Substitutions in a minibinder against a type I restriction-modification specificity protein

The binder covers a surface formed by an exposed strand edge, the helices and loops beside it, and the N-terminus of the target, a Mycoplasmatota protein containing a type I restriction-modification DNA specificity domain. Nothing here is measured: every structure and outcome comes from a structure prediction model.

Target sequence: MNSKNIEDNFIIDGGGFVSKQEIKNNPGQYPVYSSQTSNNGKMGSINYYKYDGEFITWTTRGALAGSIFYRNEKFSVSNAGLLQAKDNQLSDVKFYYYVLKNSNLRTIMTIGSIPQFTVQMIKNINCIIPDNKEEQEQISNF

Starting binder, 66 residues: MEEKMEKVLKDLQSKGNVTLDTVKKVLKKHGVDPSSFVFVIYQEEDEDGKKKNKILSPGPHYTPNQ

The predicted pose of the binder on its target:
Amino acid sequence: MNSKNIEDNFIIDGGGFVSKQEIKNNPGQYPVYSSQTSNNGKMGSINYYKYDGEFITWTTRGALAGSIFYRNEKFSVSNAGLLQAKDNQLSDVKFYYYVLKNSNLRTIMTIGSIPQFTVQMIKNINCIIPDNKEEQEQISNF
Amino acid sequence: MEEKMEKVLKDLQSKGNVTLDTVKKVLKKHGVDPSSFVFVIYQEEDEDGKKKNKILSPGPHYTPNQ
């Protein structure tokens, strides 16, 4: 088994801001994902994109903060966080999406606060992942 | 298997600090094969400013060829 820290294996970005007015003024085909969970996180479509490729996005604030999505497309974000594998040969983005989506991430939010899942909280996550059979045998011999 | 993993999770939740070594020892103690499971831990600070890890949940079964 290996311990994998998210920050060591992913580029972490806090996203940006795209207003509803900007979408209205610049309509197009590229999705803009936000901190909502409805409509697969899509708040609208705009005529430009900031990101292209395989990402995990997460909702950073609101009642459903800490919701995890898989993206493999041209898109932008507004108030959503992003993870991109530093080396997608070493870090399988779909695997980590499945792991994070099925984890109890919301249990680390405090009662009575506006719910937030910040970049710093993402940096504090470690995944303990099974290795190949040879490493399993080494563990068994202790 | 479901019963063993429930015992593993309760044992891990009882620890003050969960490291890779902690997970290995608990899995061995309960006779659980580690090859098929992922564990997710979160680092936080206690009242004294010491960094400690708590378990969030056992993750899903690892499937590398999806």
């Amino acid at each position: 088994m290996n311990s994998k820290n998210i920050e060591d294996n992913f580029i972490i970005d806090g996203g940006g801001f795209v207003s509803k007015q900007e979408i209205k003024n610049n309509p197009g085909q590229y999705p803009v994902y936000s901190s909502q969970t409805s409509n697969n996180g899509k708040m609208g479509s705009i005529n430009y994109y900031k990101y292209d490729g395989e990402f995990i996005t997460w909702t950073t604030r609101g009642a459903l903060a800490g919701s995890i999505f898989y993206r493999n497309e041209k898109f932008s974000v507004s108030n959503a966080g992003l993870l991109q594998a530093k080396d997608n040969q070493l870090s399988d983005v779909k695997f980590y999406y499945y792991v994070l989506k099925n984890s109890n991430l919301r249990t680390i939010m405090t009662i009575g606060s506006i719910p937030q899942f910040t970049v710093q909280m993402i940096k504090n996550i470690n995944c303990i992942i099974p290795d190949n059979k040879e490493e399993q045998e080494q563990i068994s011999n202790f | 298997m479901e019963e063993k993993m429930e015992k593993v999770l309760k044992d891990l939740q009882s620890k003050g600090n969960v490291t890779l070594d902690t997970v290995k020892k608990v899995l061995k103690k309960h006779g659980v094969d580690p090859s098929s499971f992922v564990f997710v831990i979160y680092q936080e600070e206690d009242e004294d400013g010491k960094k400690k890890n708590k378990i969030l949940s056992p993750g899903p079964h690892y499937t590398p060829n999806q």

The binder's first strand pairs with the target's edge through backbone hydrogen bonds from Phe39, Ile41 and Gln43 to target Ile128, Asn126 and Asn124, respectively. Its second helix covers target Met1. Each mutant is compared with the parent, the best design so far, and all substitutions are in the binder.

The K24E/Y42R mutant scores far below the parent. No reliable binding pose emerges, so new contacts cannot be described. In the parent, helical Lys24 grazes target Met1, while strand residue Tyr42 lies against target Ile108, Met121, Asn124 and Ile125. The charge reversal, the lost ring or both could be responsible.

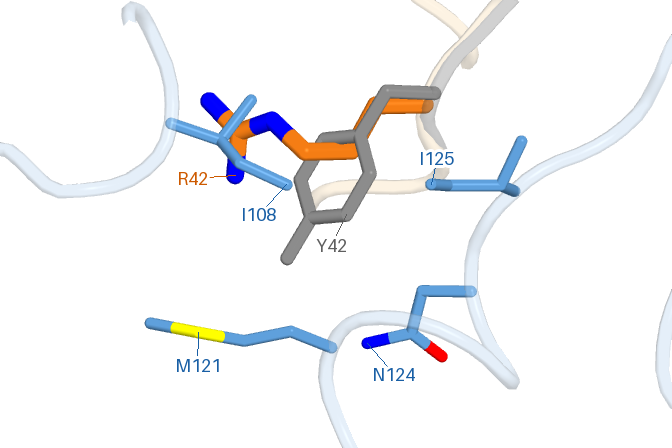
Y42R beside target Ile108, Met121, Asn124 and Ile125, with the old side chain gray, the new one orange and target residues blue. In every panel, a dashed line is a polar contact in that particular model; the description keeps to bonds found in a majority of the models.

With F37Y, predicted affinity increases, and this mutant becomes the parent. Phe37, in the first strand, only brushes target Met1 and Ile128. Tyrosine adds an equally light contact with target Pro130. Its hydroxyl may suit a partly exposed site, but such marginal contacts explain little.

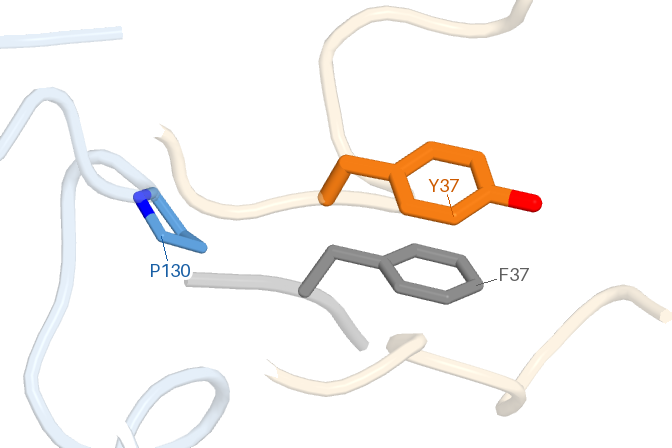
F37Y with target Pro130.

The L20V/G59I mutant outperforms the parent in silico and replaces it. In the helix, Val20 keeps leucine's contacts with target Met1 and Ile128 and adds Ser3. In the second strand, Gly59 has no consistent partner, whereas isoleucine meets target Tyr98, Val99 and Asn102. Binder Ser57 also gains a hydrogen bond to the backbone of target Asn104, although binder Val40 leaves target Ser103. Covering the largely nonpolar helical patch is a plausible benefit, but neither substitution is tested alone.

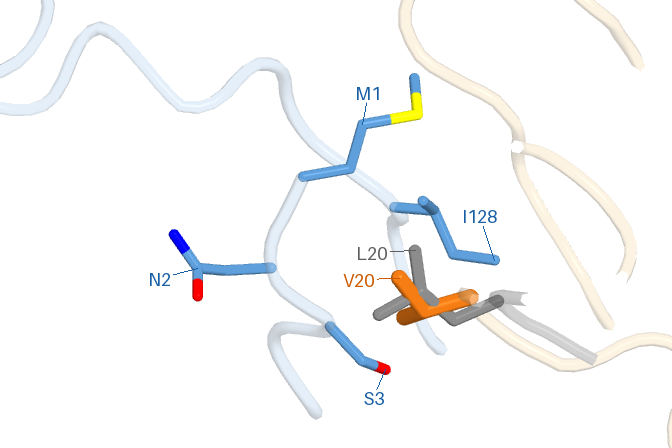
L20V with target Met1, Asn2, Ser3 and Ile128.

Predicted binding is much weaker for Q43I/I59F. Ile43 retains the backbone hydrogen bonds to target Asn124, but its side chain shifts from that residue to Asn126. Phe59 keeps target Val99 while losing Tyr98 and Asn102, and binder Ser57 loses its bond to the target Asn104 backbone. The rigid ring may fit the patch poorly, though a hydrophobic residue beside the target's asparagines could also contribute.

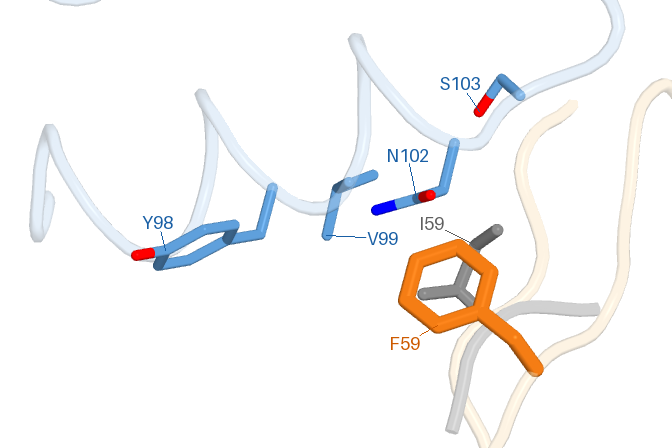
I59F with target Tyr98, Val99, Asn102 and Ser103.

The I41T/N65Y mutant scores above the parent and is carried forward. Thr41 preserves the backbone bond to target Asn126 but gives up isoleucine's packing against Asn126 and Ile128, and binder Val40 regains target Ser103. Position 65, in the C-terminal loop, has no lasting target contact as either residue. Threonine favors strands and may suit a polar neighbor, but the contacts do not establish which substitution helps.

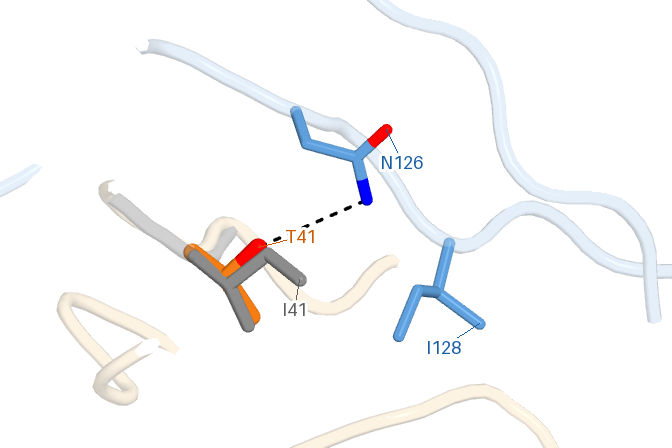
I41T with target Asn126 and Ile128.

Q43K leaves predicted affinity about the same, and the parent is retained. Lysine keeps the strand pairing and packing with target Asn124, losing only an additional backbone-mediated hydrogen bond to it. A long, polar side chain of either kind appears acceptable.

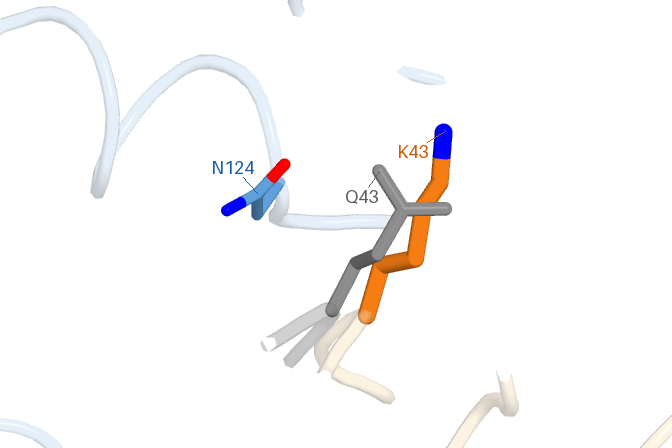
Q43K with target Asn124.

For F39V/Q43K, predicted affinity decreases. Lys43 behaves as before, and Val39 still pairs with the backbone of target Ile128 but no longer reaches target Met1. Since Q43K alone is neutral, the likely cause is the loss of the phenyl ring, a good partner for methionine's flexible, sulfur-containing side chain.

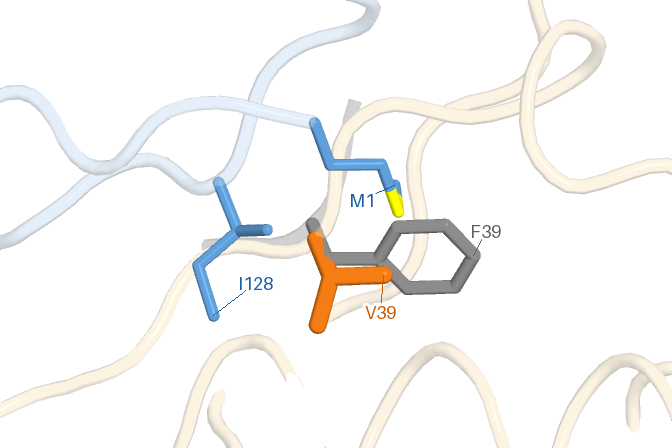
F39V with target Met1 and Ile128.

The K54R mutant scores level with the parent and is not kept. Lys54, in the second strand, has no regular target contact, and arginine only skims target Thr107 and Ile108. Binder Tyr42 gains contact with target Ile125, and binder Asn53 a hydrogen bond to target Asn126, without evident benefit.

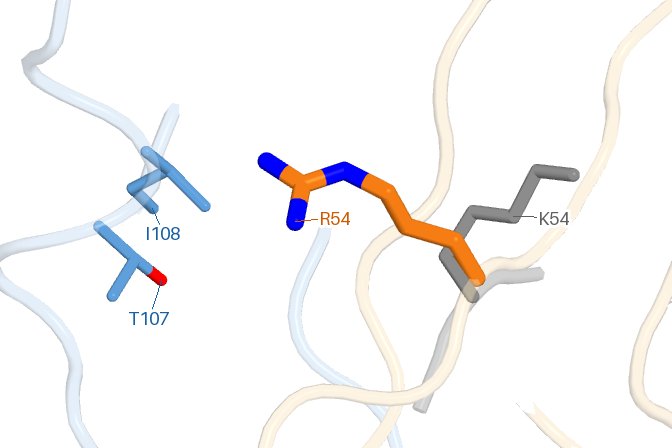
K54R with target Thr107 and Ile108.

Y42E/P64L underperforms in silico. Glu42 keeps target Ile108 and picks up Ile125, but loses tyrosine's contacts with Met121 and Asn124. Leu64 brings a previously unengaged loop position onto target Phe95, Tyr98 and Val99, while binder Ile59 loses target Tyr98. A carboxylate among nonpolar residues may be costly, or the leucine may disturb existing packing.

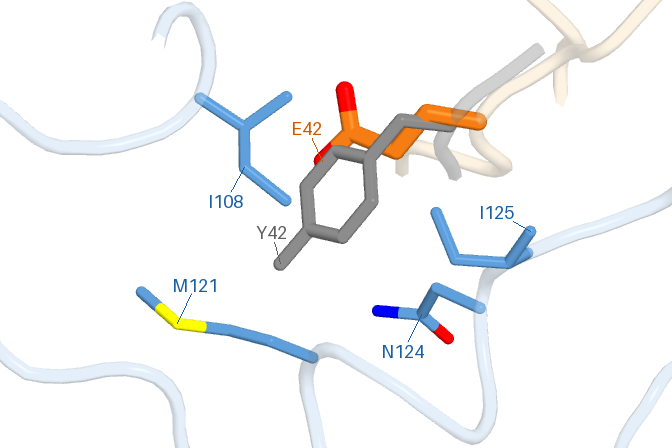
Y42E with target Ile108, Met121, Asn124 and Ile125.

With S35A, predicted binding is essentially unchanged, so the parent stands. This loop serine lightly touches target Pro130, and alanine adds only a glancing contact with Glu135. The hydroxyl appears dispensable here.

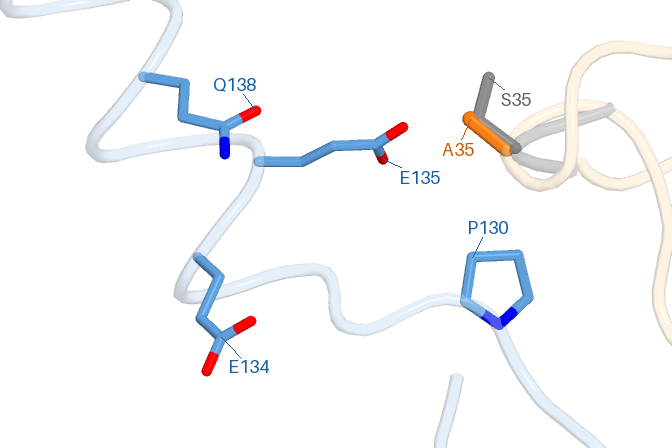
S35A with target Pro130, Glu134, Glu135 and Gln138.

The F39V/D46N mutant scores below the parent. Val39 again loses target Met1 while keeping its backbone bond, and binder Val20 loses target Ser3. Position 46, in the first strand, stays off the target before and after. The repeated decline strengthens the case for a large side chain at 39.

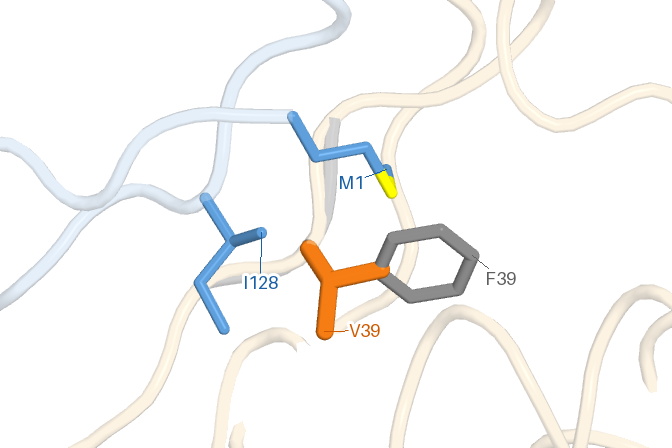
F39V with target Met1 and Ile128.

Y42R alone performs on a par with the parent in silico and is not adopted. Arginine loses target Met121 and Asn124 but retains Ile108, perhaps through its aliphatic stem. The ring therefore seems replaceable. The large K24E/Y42R decline more likely reflects K24E or the combination, although that mutant has a different parent.

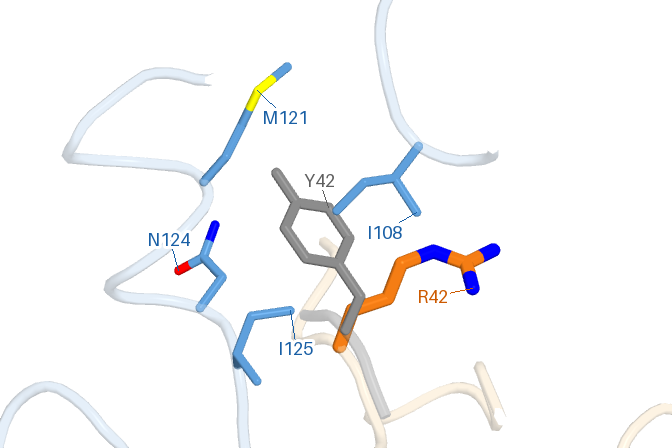
Y42R with target Ile108, Met121, Asn124 and Ile125.

Predicted binding is weaker with T41I/H61Y. Ile41 recovers its packing against target Asn126 and Ile128. Loop residue His61 rests on target Pro130 and Glu135; tyrosine keeps both, adds Phe95 and Ile139, and hydrogen-bonds to the backbone of Glu135 and Gln136. These gains do not explain the decline, which is compatible with a preference for Thr41 but could also arise from Tyr61.

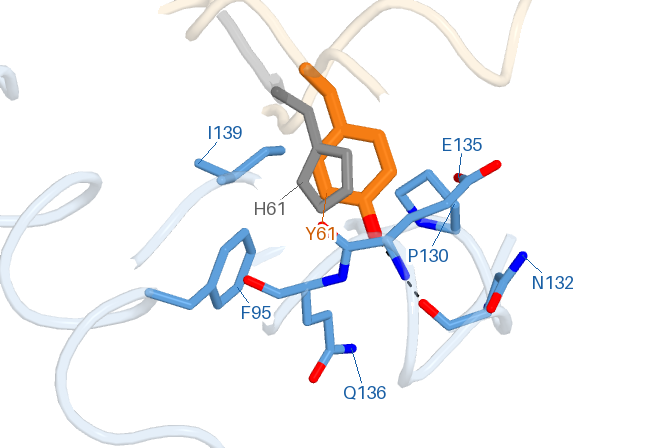
H61Y with target Phe95, Pro130, Asn132, Glu135, Gln136 and Ile139.

V40L decreases predicted affinity. Valine, in the middle of the paired strand, contacts target Ser103, whereas leucine leaves it for Val99, Ile125 and Cys127. Despite these hydrophobic partners, the longer side chain may crowd the site, and it lacks the beta branching that favors a strand.

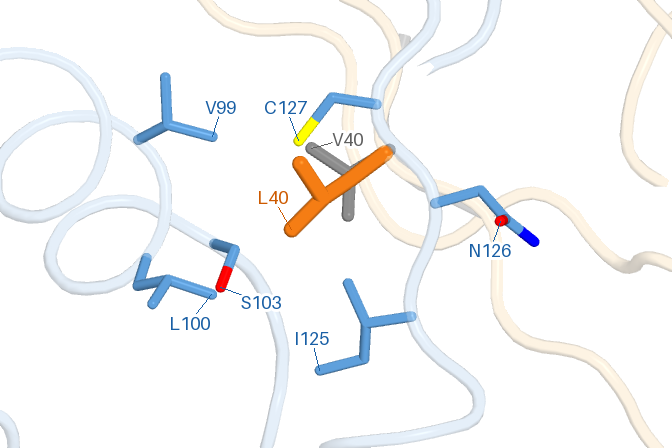
V40L with target Val99, Leu100, Ser103, Ile125, Asn126 and Cys127.

For Q43K/Q66N, predicted affinity holds roughly steady, and the parent remains. Lys43 again keeps its pairing and packing with target Asn124 without the additional hydrogen bond. The C-terminal residue has no persistent target contact as glutamine or asparagine, consistent with the neutral result.

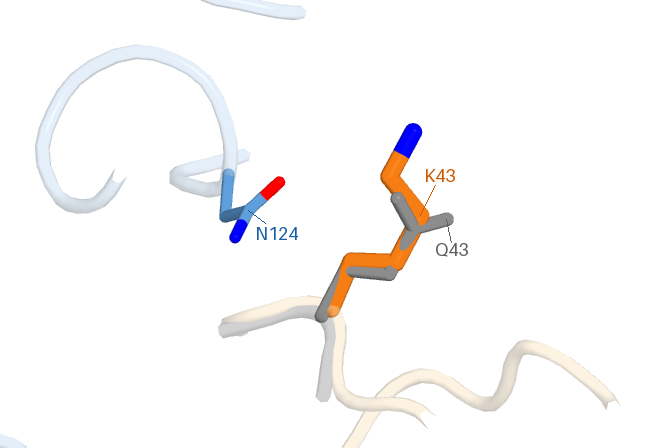
Q43K with target Asn124.

The V38Y mutant underperforms the parent in silico. Val38, in the first strand, sits against target Phe95 and Val99. Tyrosine keeps Phe95 but trades Val99 for Ile129, Pro130 and Ile139, while binder His61 loses target Pro130. The ring probably exceeds the space that valine fills and has to point elsewhere.

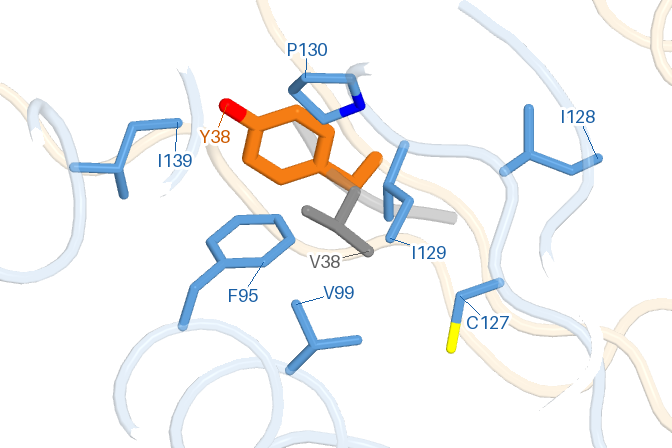
V38Y with target Phe95, Val99, Cys127, Ile128, Ile129, Pro130 and Ile139.

V20A/S57A scores about the same as the parent and is not carried forward. Ala20 keeps target Met1 but loses Ser3 and Ile128. Binder Val23 picks up target Ile128, perhaps compensating, while binder Lys24 leaves target Met1. In the second strand, Ala57 still contacts target Ser103 but cannot make serine's hydrogen bonds to Asn104, which therefore seem nonessential.

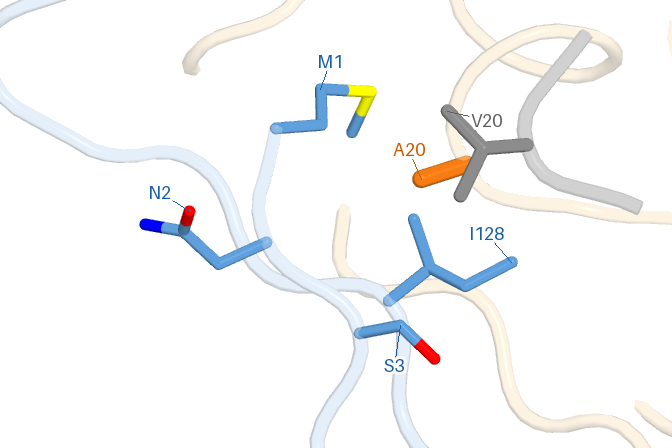
V20A with target Met1, Asn2, Ser3 and Ile128.

Predicted affinity decreases with V38G/Y65F. Gly38 loses target Phe95 and Val99 and only grazes Ile128 and Ile129. Phe65, unlike the tyrosine, reaches target Asn141. Binder Leu27 and Phe39 both lose target Met1, and binder Ile59 exchanges target Tyr98 for Phe95. Glycine plausibly leaves a cavity and loosens the strand, though Y65F may share the responsibility.

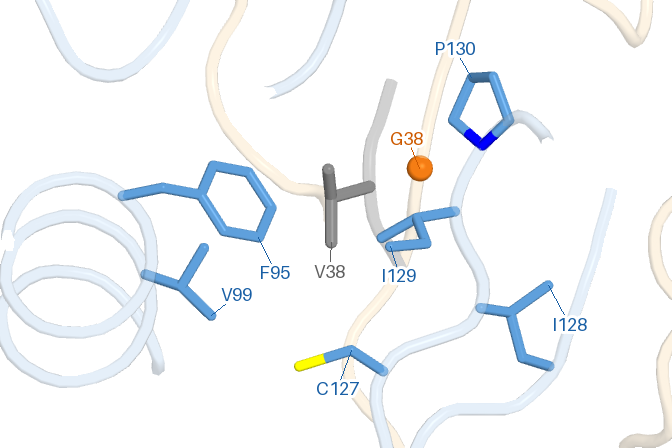
V38G with target Phe95, Val99, Cys127, Ile128, Ile129 and Pro130.

The best design overall is the I41T/N65Y mutant, which also carries F37Y, L20V and G59I. It scores far above the starting binder, and its interface is predicted with confidence.

Final sequence: MEEKMEKVLKDLQSKGNVTVDTVKKVLKKHGVDPSSYVFVTYQEEDEDGKKKNKILSPIPHYTPYQ

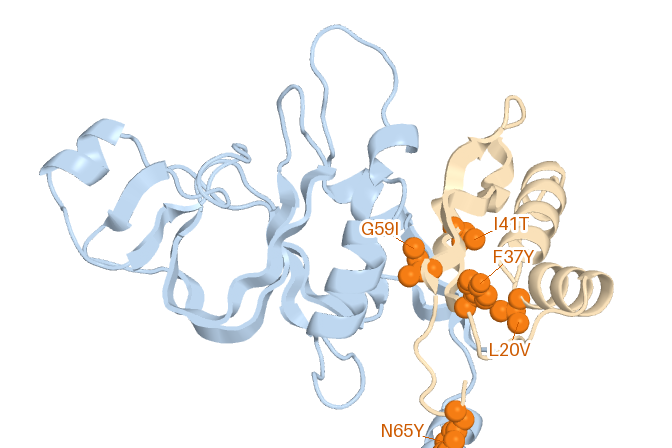
The final complex, with the target pale blue, the binder pale orange and side chains that differ from the start as orange spheres.

The predictions favor a binder whose positions 39, 41 and 43 pair through the backbone with target Ile128, Asn126 and Asn124. Along this strand, they favor tyrosine at 37, compact valines at 38 and 40, and phenylalanine at 39, which surrounds target Met1 together with binder Val20, Val23, Lys24, Leu27 and Pro34. Isoleucine at 59, against target Tyr98, Val99 and Asn102, and threonine at 41 are also favored, though each is supported only by paired substitutions. Position 42 accepts tyrosine or arginine against target Ile108, position 43 accepts glutamine or lysine, and 20 and 57 tolerate alanine.

The predictions argue against enlarging the side chain at 38 or 40 and shrinking it at 39. With less certainty, they disfavor glycine at 38, glutamate at 24 or 42, and the Q43I/I59F and T41I/H61Y pairs. On this surface, side chains that fit around the paired strand appear to matter more than added contacts.